The binder covered a patch on a PASTA domain-containing protein from Streptomyces, where a helix lay beside a proline-rich stretch near the end of the chain. The target sequence may represent just one domain of the protein, and the binder was a nanobody of 120 residues.

Target sequence: MSDSHFTTTVPAPPDSDPFWGSPPHGQVKEWLQGNGIDLRIPRRDITVTGPPGDRTIQYTGFVLAADGHIQSDASGEPLTEKRAAPCLVEPPAAVTKEAA

Starting nanobody: QVQLQESGGGLVQPGGSLRLSCAASGLTSIYYFMSWYRQAPGKERELVATTGSSGSFTQYADSVKGRFTISRDNAKNTVSLQMNSLKPEDTAVYYCNLKMRVGGRVYSYWGQGTQVTVSS

This is the structural model for those sequences.
Amino acid sequence: MSDSHFTTTVPAPPDSDPFWGSPPHGQVKEWLQGNGIDLRIPRRDITVTGPPGDRTIQYTGFVLAADGHIQSDASGEPLTEKRAAPCLVEPPAAVTKEAA
Amino acid sequence: QVQLQESGGGLVQPGGSLRLSCAASGLTSIYYFMSWYRQAPGKERELVATTGSSGSFTQYADSVKGRFTISRDNAKNTVSLQMNSLKPEDTAVYYCNLKMRVGGRVYSYWGQGTQVTVSS
């Protein structure tokens, strides 16, 4: 039995792309915030998995120090960790993609 | 404690309109989703429409797209559902729902429901 798994990815086009600041971008921002996700995240790693009514948002978050600044790893890059959050409502059309 | 109160249900003829409202009180977060669900006799409760706390995010069930509009009154934490071109198939108890995630916890609150009946 093949394992069918719904997966969709939040768009992360180059900074010059007109997506940024557009109405679809606003829908994605509100959806993330409603699910309790801080917008200070590397958005290119955000995926939604699982069946309707039981979906999970999987994402990479920045590791914050006690004073709230983003910590760095040994190479000077932002320190990150993988996180998951329950998906409270279906993602907006801007994050939907066809199954591969 | 979050409390939700629906209003605006009633009896209407096919092709008619109704406007439902849901007032939320006791909110502890500015980021949340408010939704309308409906349940007809003998059927499972189904999602009708959802909006976020600012109204930038909206979603509709396919069966109501183009006929129903969800909107917000941000000053009063109230969501409304404008229902146009009503059909007998829209007959159901309509429930308001609020979901939020605060401190890693998920909260889901339900109203008591308001009856909508579409019949000649």
């Amino acid at each position: 039995m093949s394992d069918s798994h719904f997966t969709t990815t939040v768009p992360a086009p180059p900074d010059s792309d007109p997506f940024w600041g557009s109405p679809p971008h606003g829908q994605v921002k509100e959806w993330l915030q409603g699910n309790g996700i801080d917008l200070r995240i590397p958005r290119r790693d955000i995926t939604v998995t699982g069946p309707p009514g039981d979906r999970t948002i999987q994402y990479t978050g920045f590791v914050l120090a006690a004073d709230g600044h983003i910590q760095s790893d040994a190479s000077g890059e932002p320190l990150t960790e993988k996180r998951a959050a329950p998906c409270l409502v279906e993602p907006p059309a801007a994050v939907t993609k066809e199954a591969a | 404690q979050v409390q939700l109160q629906e209003s605006g249900g009633g009896l209407v003829q096919p092709g008619g309109s109704l406007r439902l409202s849901c007032a939320a009180s006791g909110l502890t977060s500015i980021y949340y989703f408010m939704s309308w669900y409906r349940q007809a006799p003998g059927k499972e409760r189904e999602l009708v429409a959802t909006t976020g706390s600012s109204g930038s995010f909206t979603q509709y069930a396919d069966s109501v797209k183009g006929r129903f509009t969800i909107s917000r009154d941000n000053a009063k934490n109230t969501v409304s559902l404008q229902m146009n071109s009503l059909k007998p198939e829209d007959t159901a108890v309509y429930y308001c729902n609020l979901k939020m995630r605060v401190g890693g916890r998920v909260y889901s609150y339900w109203g008591q429901g308001t009856q909508v009946t579409v019949s000649s």

Nothing here was measured in an experiment: all structures and effects on binding were computed.

The target's helix presented Glu30, Trp31, Gln33, Gly34 and Asn35, and the neighbouring stretch ran from Pro86 to Pro92. In the nanobody, numbered sequentially along its chain, Tyr31 of CDR1 met the target's Gln33, and Phe33 lay across both segments. The CDR2 loop surrounded the target's Glu30, while CDR3 reached Asn35, Pro86 and Leu88. All mutations were in the nanobody, and each candidate was compared with the parent sequence, the best design up to that point.

The Gly52→Leu + Ser54→Asn candidate was predicted to lose a great deal of affinity. Both positions lay in CDR2, where Gly52 had grazed the target's Glu30 and Ser54 had hydrogen-bonded to it, partly through the backbone. The candidate could not be placed reliably, so its new contacts were unknown. Larger side chains may have crowded the loop around the glutamate.

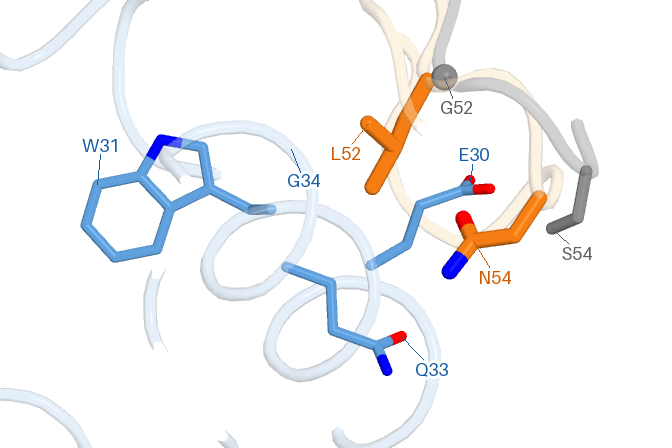
Gly52→Leu + Ser54→Asn laid onto the parent's pose near target Glu30, Trp31, Gln33 and Gly34, with old side chains gray, new ones orange and target residues blue. Here and below, any dashes link polar atoms that lie close in one sampled model; the text goes by what most predictions agree on, which may be fewer bonds.

What Tyr31→Leu + Ser54→Asn did, in the prediction, was reduce binding sharply. Tyr31 had rested against the target's Gln33 and hydrogen-bonded to it, a bond that a leucine side chain cannot make. Again no dependable pose emerged. Asn54 was common to both candidates so far, which made it a suspect, but it was never tried alone.

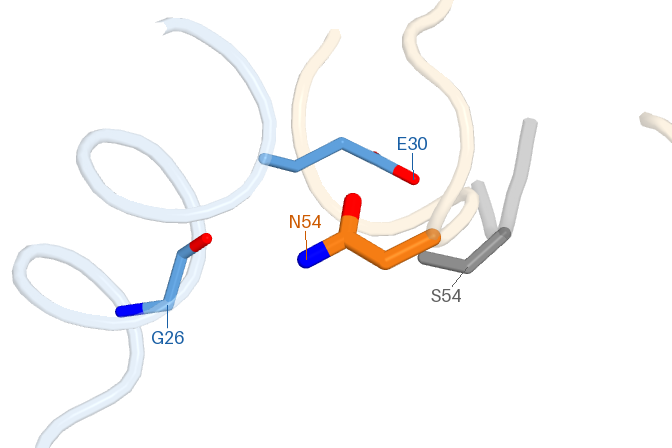
Ser54→Asn laid onto the parent's pose, with target Gly26 and Glu30.

Against the parent sequence, Ser29→Ala won on predicted affinity. This CDR1 position made no lasting contact with the target as either serine or alanine, so the contacts did not explain the gain. An effect on the shape of the loop was one possibility. Ala29 was carried forward.

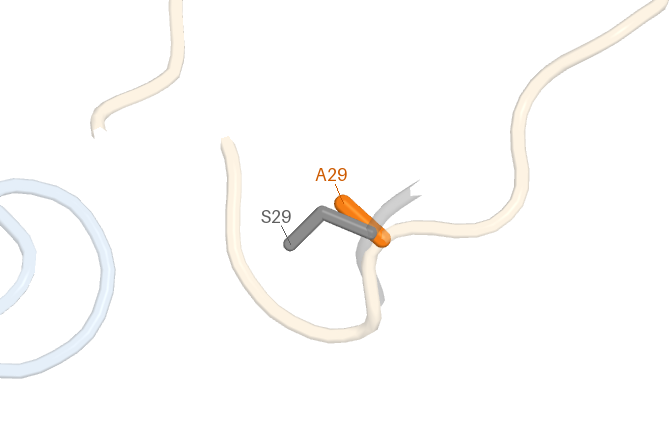
Ser29→Ala, with no target residue near enough to be drawn.

The Phe33→Ile + Ser56→Asn candidate was expected to lose much of its affinity. Phe33 had spanned the target's Trp31, Gly34, Asn35, Leu88 and Val89, while Ser56 in CDR2 lay against Glu30 with a backbone hydrogen bond. No trustworthy pose was found. A branched isoleucine probably could not cover that broad surface as a flat ring did, although Asn56 may have contributed.

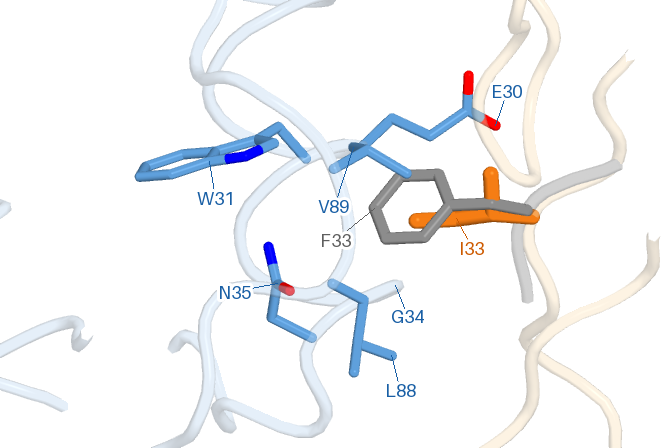
Phe33→Ile laid onto the parent's pose, with target Glu30, Trp31, Gly34, Asn35, Leu88 and Val89.

The computed effect of Ser53→Thr + Val106→Ile was to reduce binding. Thr53 kept the serine's backbone hydrogen bond to the target's Glu30, and Ile106 in CDR3 sat against Pro86 and Leu88 as valine had. Each mutation added a little bulk without finding a new partner, and the unchanged contacts left the loss unexplained.

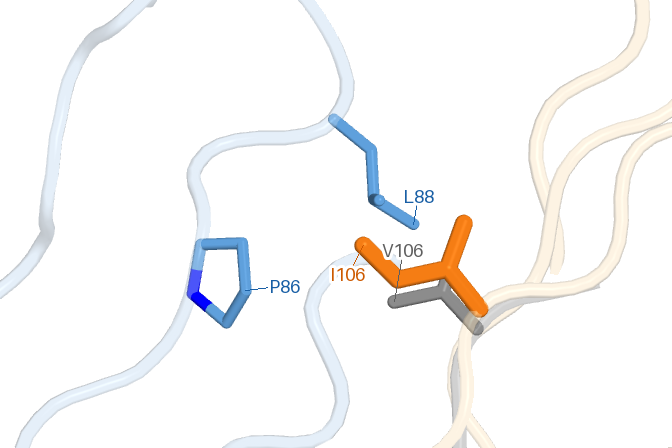
Val106→Ile beside target Pro86 and Leu88.

Tyr31→Glu + Lys99→Arg lost heavily to the parent sequence on predicted affinity. Tyr31 had engaged the target's Gln33, and Lys99 in CDR3 had leaned on Leu88. The candidate's position on the target was uncertain. Glutamate removed the ring and put a negative charge on the same face as the target's Glu30, while arginine brought a broader charged group near a nonpolar residue. Either could have been costly.

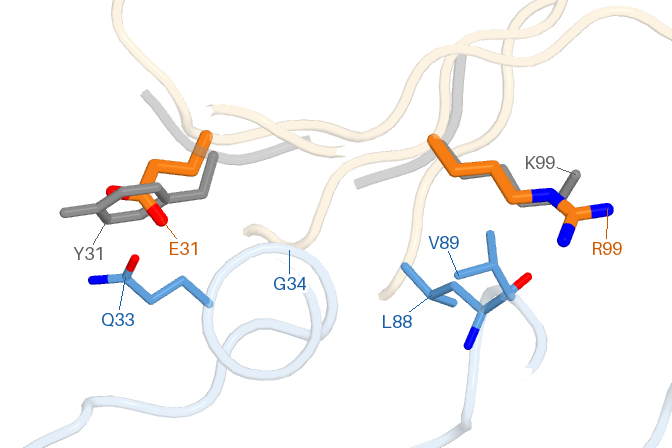
Tyr31→Glu + Lys99→Arg laid onto the parent's pose, with target Gln33, Gly34, Leu88 and Val89.

The Tyr31→Phe + Phe33→Val candidate was predicted to suffer a large drop in affinity. Phe31 lacked the hydroxyl that could bond to the target's Gln33, and Val33 offered much less surface to the patch formed around Trp31, Leu88 and Val89. With no reliable pose, the two effects could not be separated, though this was another large loss involving the ring at nanobody position 33.

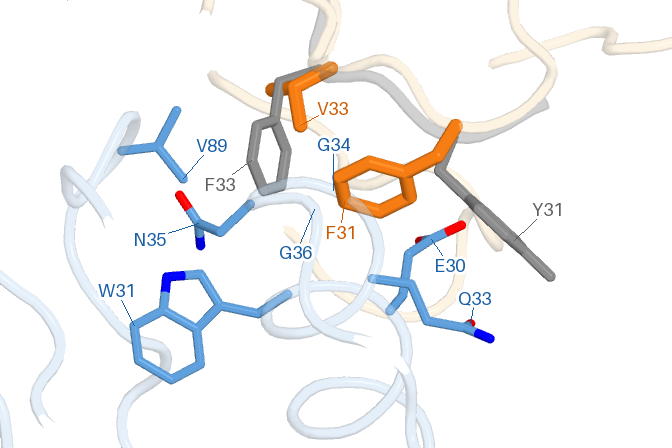
Tyr31→Phe + Phe33→Val laid onto the parent's pose, with target Glu30, Trp31, Gln33, Gly34, Asn35, Gly36 and Val89.

What Phe57→Tyr + Arg101→Ala did was boost predicted binding. In CDR2, Tyr57 kept the backbone hydrogen bond to the target's Glu30 and the packing against Glu30, Trp31, Val89 and Pro92, but no longer reached Gln27. It added a hydrogen bond to the backbone of Glu90, while the nanobody's Gln59 lost its own bond there.

In CDR3, Ala101 touched only the target's Asn35, giving up arginine's hydrogen bonds to the Asn35 and Gly36 backbones and its contact with Ala85 and Pro86. A hydroxyl on an already seated ring may have been a more economical bonding partner than long, flexible side chains. The credit belonged to the pair, and both mutations were carried forward.

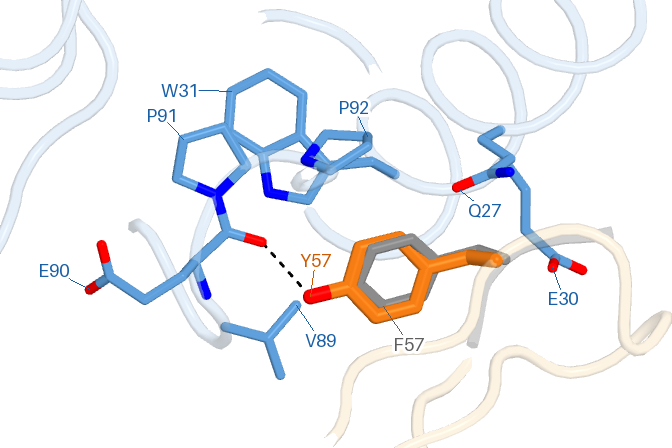
Phe57→Tyr among target Gln27, Glu30, Trp31, Val89, Glu90, Pro91 and Pro92.

Against the new parent sequence, Ser53→Tyr + Lys99→Leu lost by a wide margin on computed affinity. Tyr53 retained the backbone hydrogen bond to the target's Glu30, and added packing against that residue and a hydrogen bond to Gln33. Leu99 met Leu88 as lysine had. The nanobody as a whole shifted, however, suggesting that the new contacts came at the expense of the overall fit.

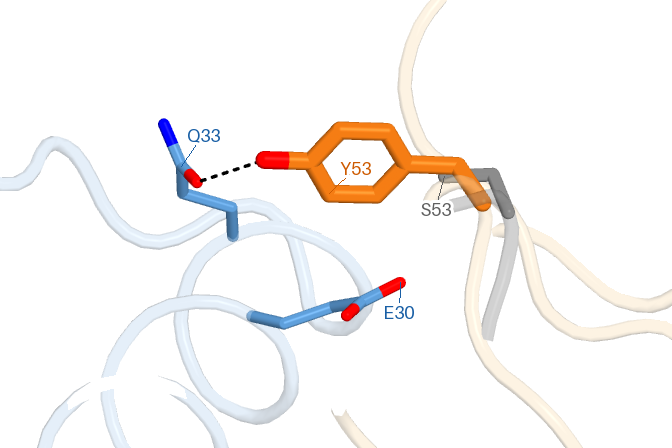
Ser53→Tyr beside target Glu30 and Gln33.

The Tyr31→Ser + Tyr57→Leu candidate was expected to lose affinity. Ser31 still touched the target's Gln33 but made no hydrogen bond to it. Leu57 stayed against Glu30, Trp31 and Pro92 and kept its backbone bond, yet lost Val89 and the bond to the Glu90 backbone, which the nanobody's Gln59 took back. Both replacements seemed too short to do everything the tyrosines had done.

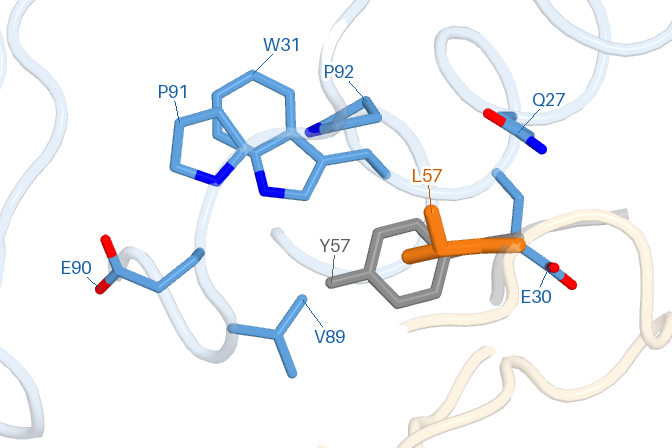
Tyr57→Leu among target Gln27, Glu30, Trp31, Val89, Glu90, Pro91 and Pro92.

In the model, what Ala101→Pro did was weaken binding. Alanine had touched only the target's Asn35, whereas proline also reached Gly34, Gly36 and Leu88. The wider contact therefore did not account for the result. Proline restricts the backbone and removes its amide hydrogen, which may have strained CDR3.

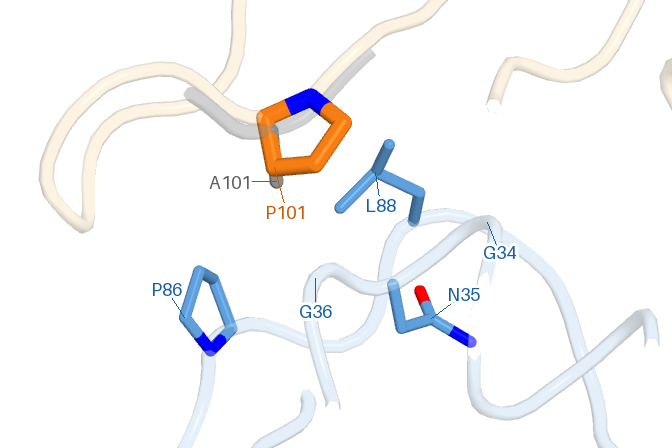
Ala101→Pro near target Gly34, Asn35, Gly36, Pro86 and Leu88.

Tyr31→Thr fell far behind the parent sequence on predicted affinity. Threonine only brushed the target's Gln33 and Gly34, losing the tyrosine's hydrogen bond and close packing, and the nanobody's Phe33 also lost contact with Asn35. As a single mutation, this was the clearest evidence that Tyr31 mattered. A hydroxyl alone was apparently insufficient without the ring's reach and surface.

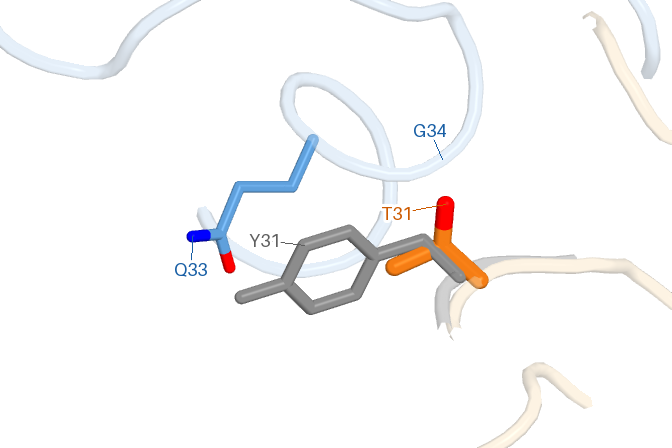
Tyr31→Thr beside target Gln33 and Gly34.

The Ser54→Arg + Tyr57→Thr candidate was predicted to lose a large share of its affinity. It replaced a small hydrogen-bonding partner of the target's Glu30 and removed the ring that had covered Trp31, Val89 and Pro92. No credible pose resulted. Arginine might in principle have paired with the glutamate, but nothing indicated that opposite charges made up for these changes to CDR2.

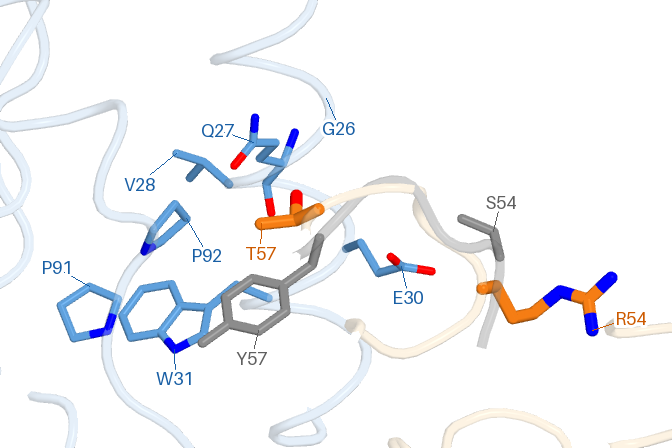
Ser54→Arg + Tyr57→Thr laid onto the parent's pose, with target Gly26, Gln27, Val28, Glu30, Trp31, Pro91 and Pro92.

The predicted effect of Met100→Tyr + Val106→Ala was to boost binding. In CDR3, Met100 had grazed the target's Leu88, and Tyr100 lightly touched both Leu88 and Gly34. Ala106 kept valine's contact with Pro86 but let go of Leu88, and the nanobody's Thr50 lost contact with Val89. These changes offered no obvious reason for the gain, though the loop may have settled more comfortably. Both mutations joined the parent sequence.

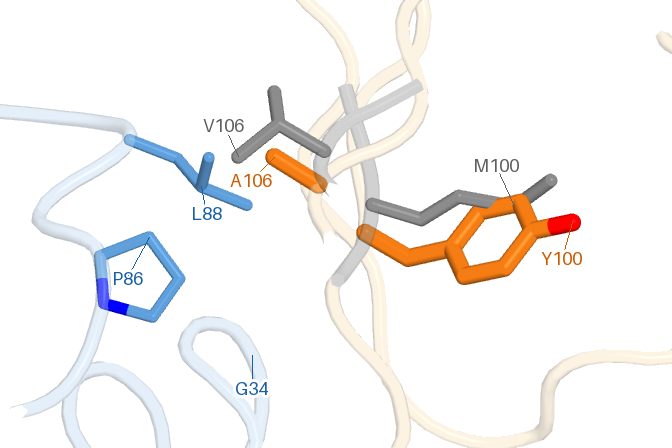
Met100→Tyr + Val106→Ala near target Gly34, Pro86 and Leu88.

Against that parent sequence, Ser54→Thr + Ala101→Tyr lost on modelled affinity. Thr54 preserved the serine's hydrogen bonding to the target's Glu30, and Tyr101 added Pro86 to the existing contact with Asn35. Neither position lost a partner, so the cause was unclear. Added bulk in either loop may have cost more than the extra contact returned.

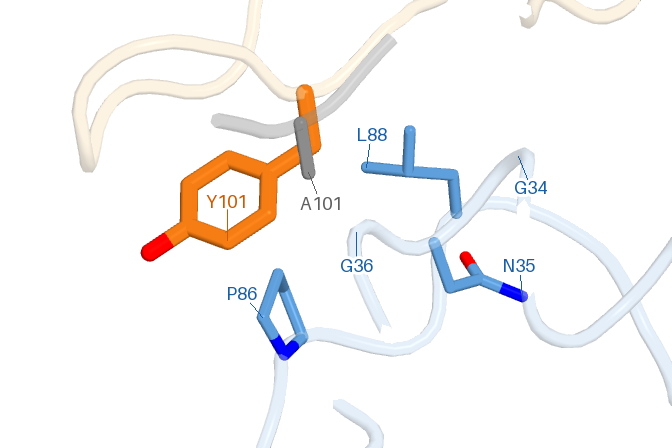
Ala101→Tyr near target Gly34, Asn35, Gly36, Pro86 and Leu88.

The Ser56→Lys + Gly104→Leu candidate was expected to give up affinity. Lys56 kept the backbone hydrogen bond and packing at the target's Glu30 and extended to Gly26, but formed no salt bridge. In CDR3, Gly104 had skimmed Pro86, and leucine added only glancing contact with Ala84 and Ala85. The lysine's charge seemed to go unused, and the loop may have needed glycine's flexibility.

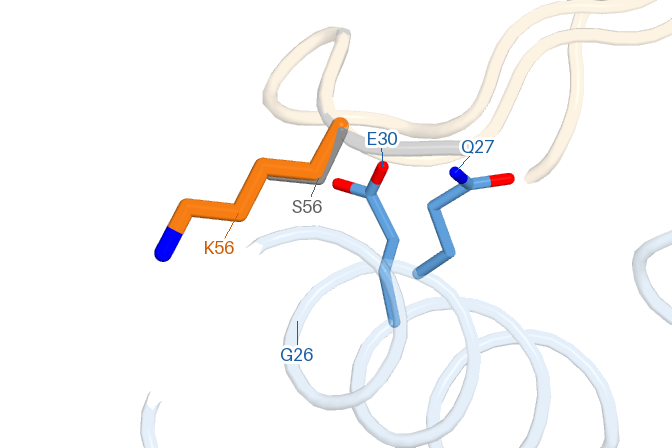
Ser56→Lys beside target Gly26, Gln27 and Glu30.

What Tyr57→Phe + Tyr100→Met did, by computation, was reduce binding. Both mutations restored starting residues. Phe57 regained the target's Gln27 but lost the hydrogen bond to the Glu90 backbone, which passed to the nanobody's Gln59, and Met100 grazed only Leu88. Elsewhere, the nanobody's Ala101 picked up Pro86 and its Phe33 lost Asn35. The result supported keeping the two tyrosines without showing which mattered more.

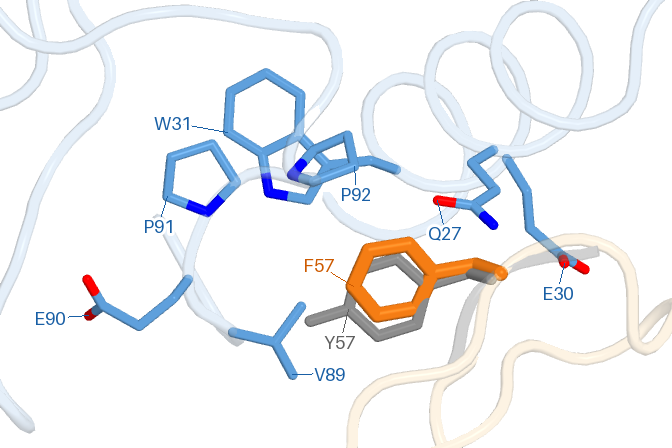
Tyr57→Phe among target Gln27, Glu30, Trp31, Val89, Glu90, Pro91 and Pro92.

Gln59→Phe lost to the parent sequence on predicted affinity. This CDR2 glutamine had hydrogen-bonded to the backbone of the target's Pro91, whereas phenylalanine simply lay against Glu90. The nanobody's Thr50 and Ala101 gained contact with Val89 and Pro86 respectively, but that did not compensate. An exposed backbone next to an acidic residue probably suited a polar amide better than a nonpolar ring.

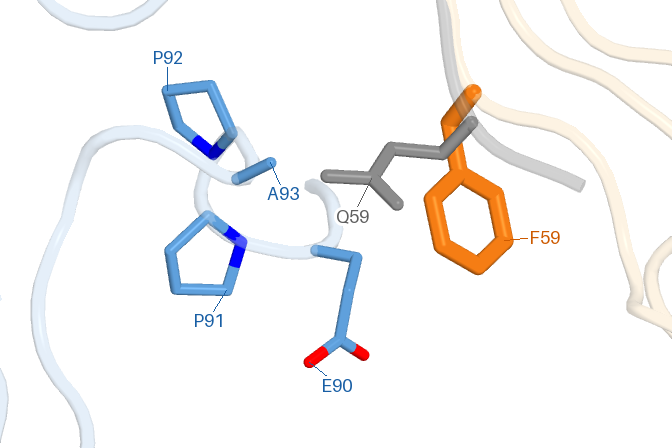
Gln59→Phe beside target Glu90, Pro91, Pro92 and Ala93.

The Tyr57→Phe + Ala101→Arg candidate was predicted to lose affinity. Phe57 again touched the target's Gln27 and left the bond to the Glu90 backbone to the nanobody's Gln59. Arg101 hydrogen-bonded to the backbones of Asn35 and Pro86 and lay along Asn35, Pro86 and Leu88, reaching well beyond alanine. Reversing the earlier pair thus confirmed its predicted advantage in the newer background, still without separating the two mutations.

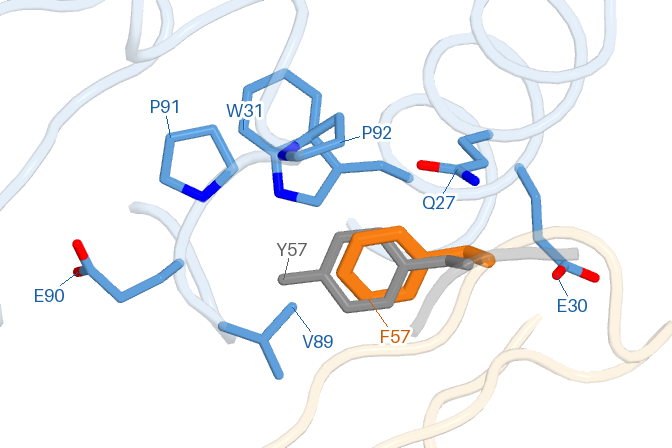
Tyr57→Phe shown with target Gln27, Glu30, Trp31, Val89, Glu90, Pro91 and Pro92.

The best design overall carried Ser29→Ala + Phe57→Tyr + Met100→Tyr + Arg101→Ala + Val106→Ala. It was predicted to bind far better than the starting nanobody, and its interface was modelled with confidence.

Final nanobody: QVQLQESGGGLVQPGGSLRLSCAASGLTAIYYFMSWYRQAPGKERELVATTGSSGSYTQYADSVKGRFTISRDNAKNTVSLQMNSLKPEDTAVYYCNLKYAVGGRAYSYWGQGTQVTVSS

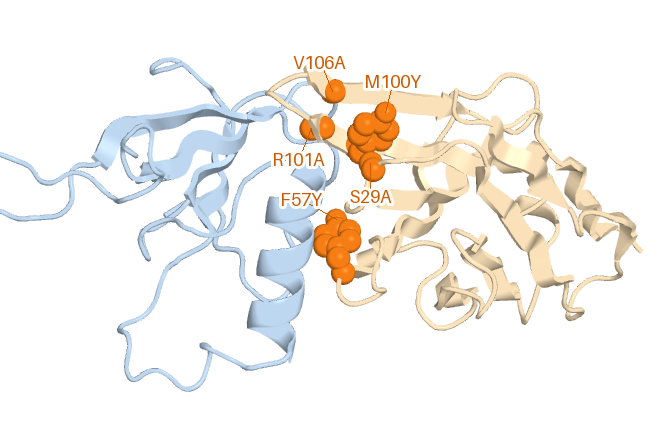
The whole final complex, with the target pale blue, the nanobody pale orange and the side chains that differ from the start as orange spheres.

For this target, the predictions favored an interface carried by aromatic residues in CDR1 and CDR2. The nanobody's Tyr31 supplied both packing and a hydrogen bond at the target's Gln33. Phe33 covered the surface from Trp31 to Leu88 and Val89, and Tyr57 covered Trp31, Val89 and Pro92 while bonding to the Glu90 backbone. Around the target's Glu30, the favored loop stayed small, with Gly52 and serines at 53, 54 and 56 that bonded largely through the backbone. Nanobody position 59 suited a polar side chain able to reach the backbone of the target's Pro91.

In CDR3, the predictions favored alanines at 101 and 106 against the target's Asn35 and Pro86, alongside Tyr100, with Lys99 and Gly104 left in place. Ala29 in CDR1 helped without direct contact. The changes to avoid were shrinking the aromatic anchors, enlarging the residues around the target's Glu30, and putting proline or a large side chain at nanobody position 101. Only positions 29, 31, 59 and 101 were ever mutated alone, so the other preferences rested on pairs. Across the series, additional contacts were a poor guide to predicted affinity, and the favored designs kept the anchors seated while trimming CDR3 where it met the target.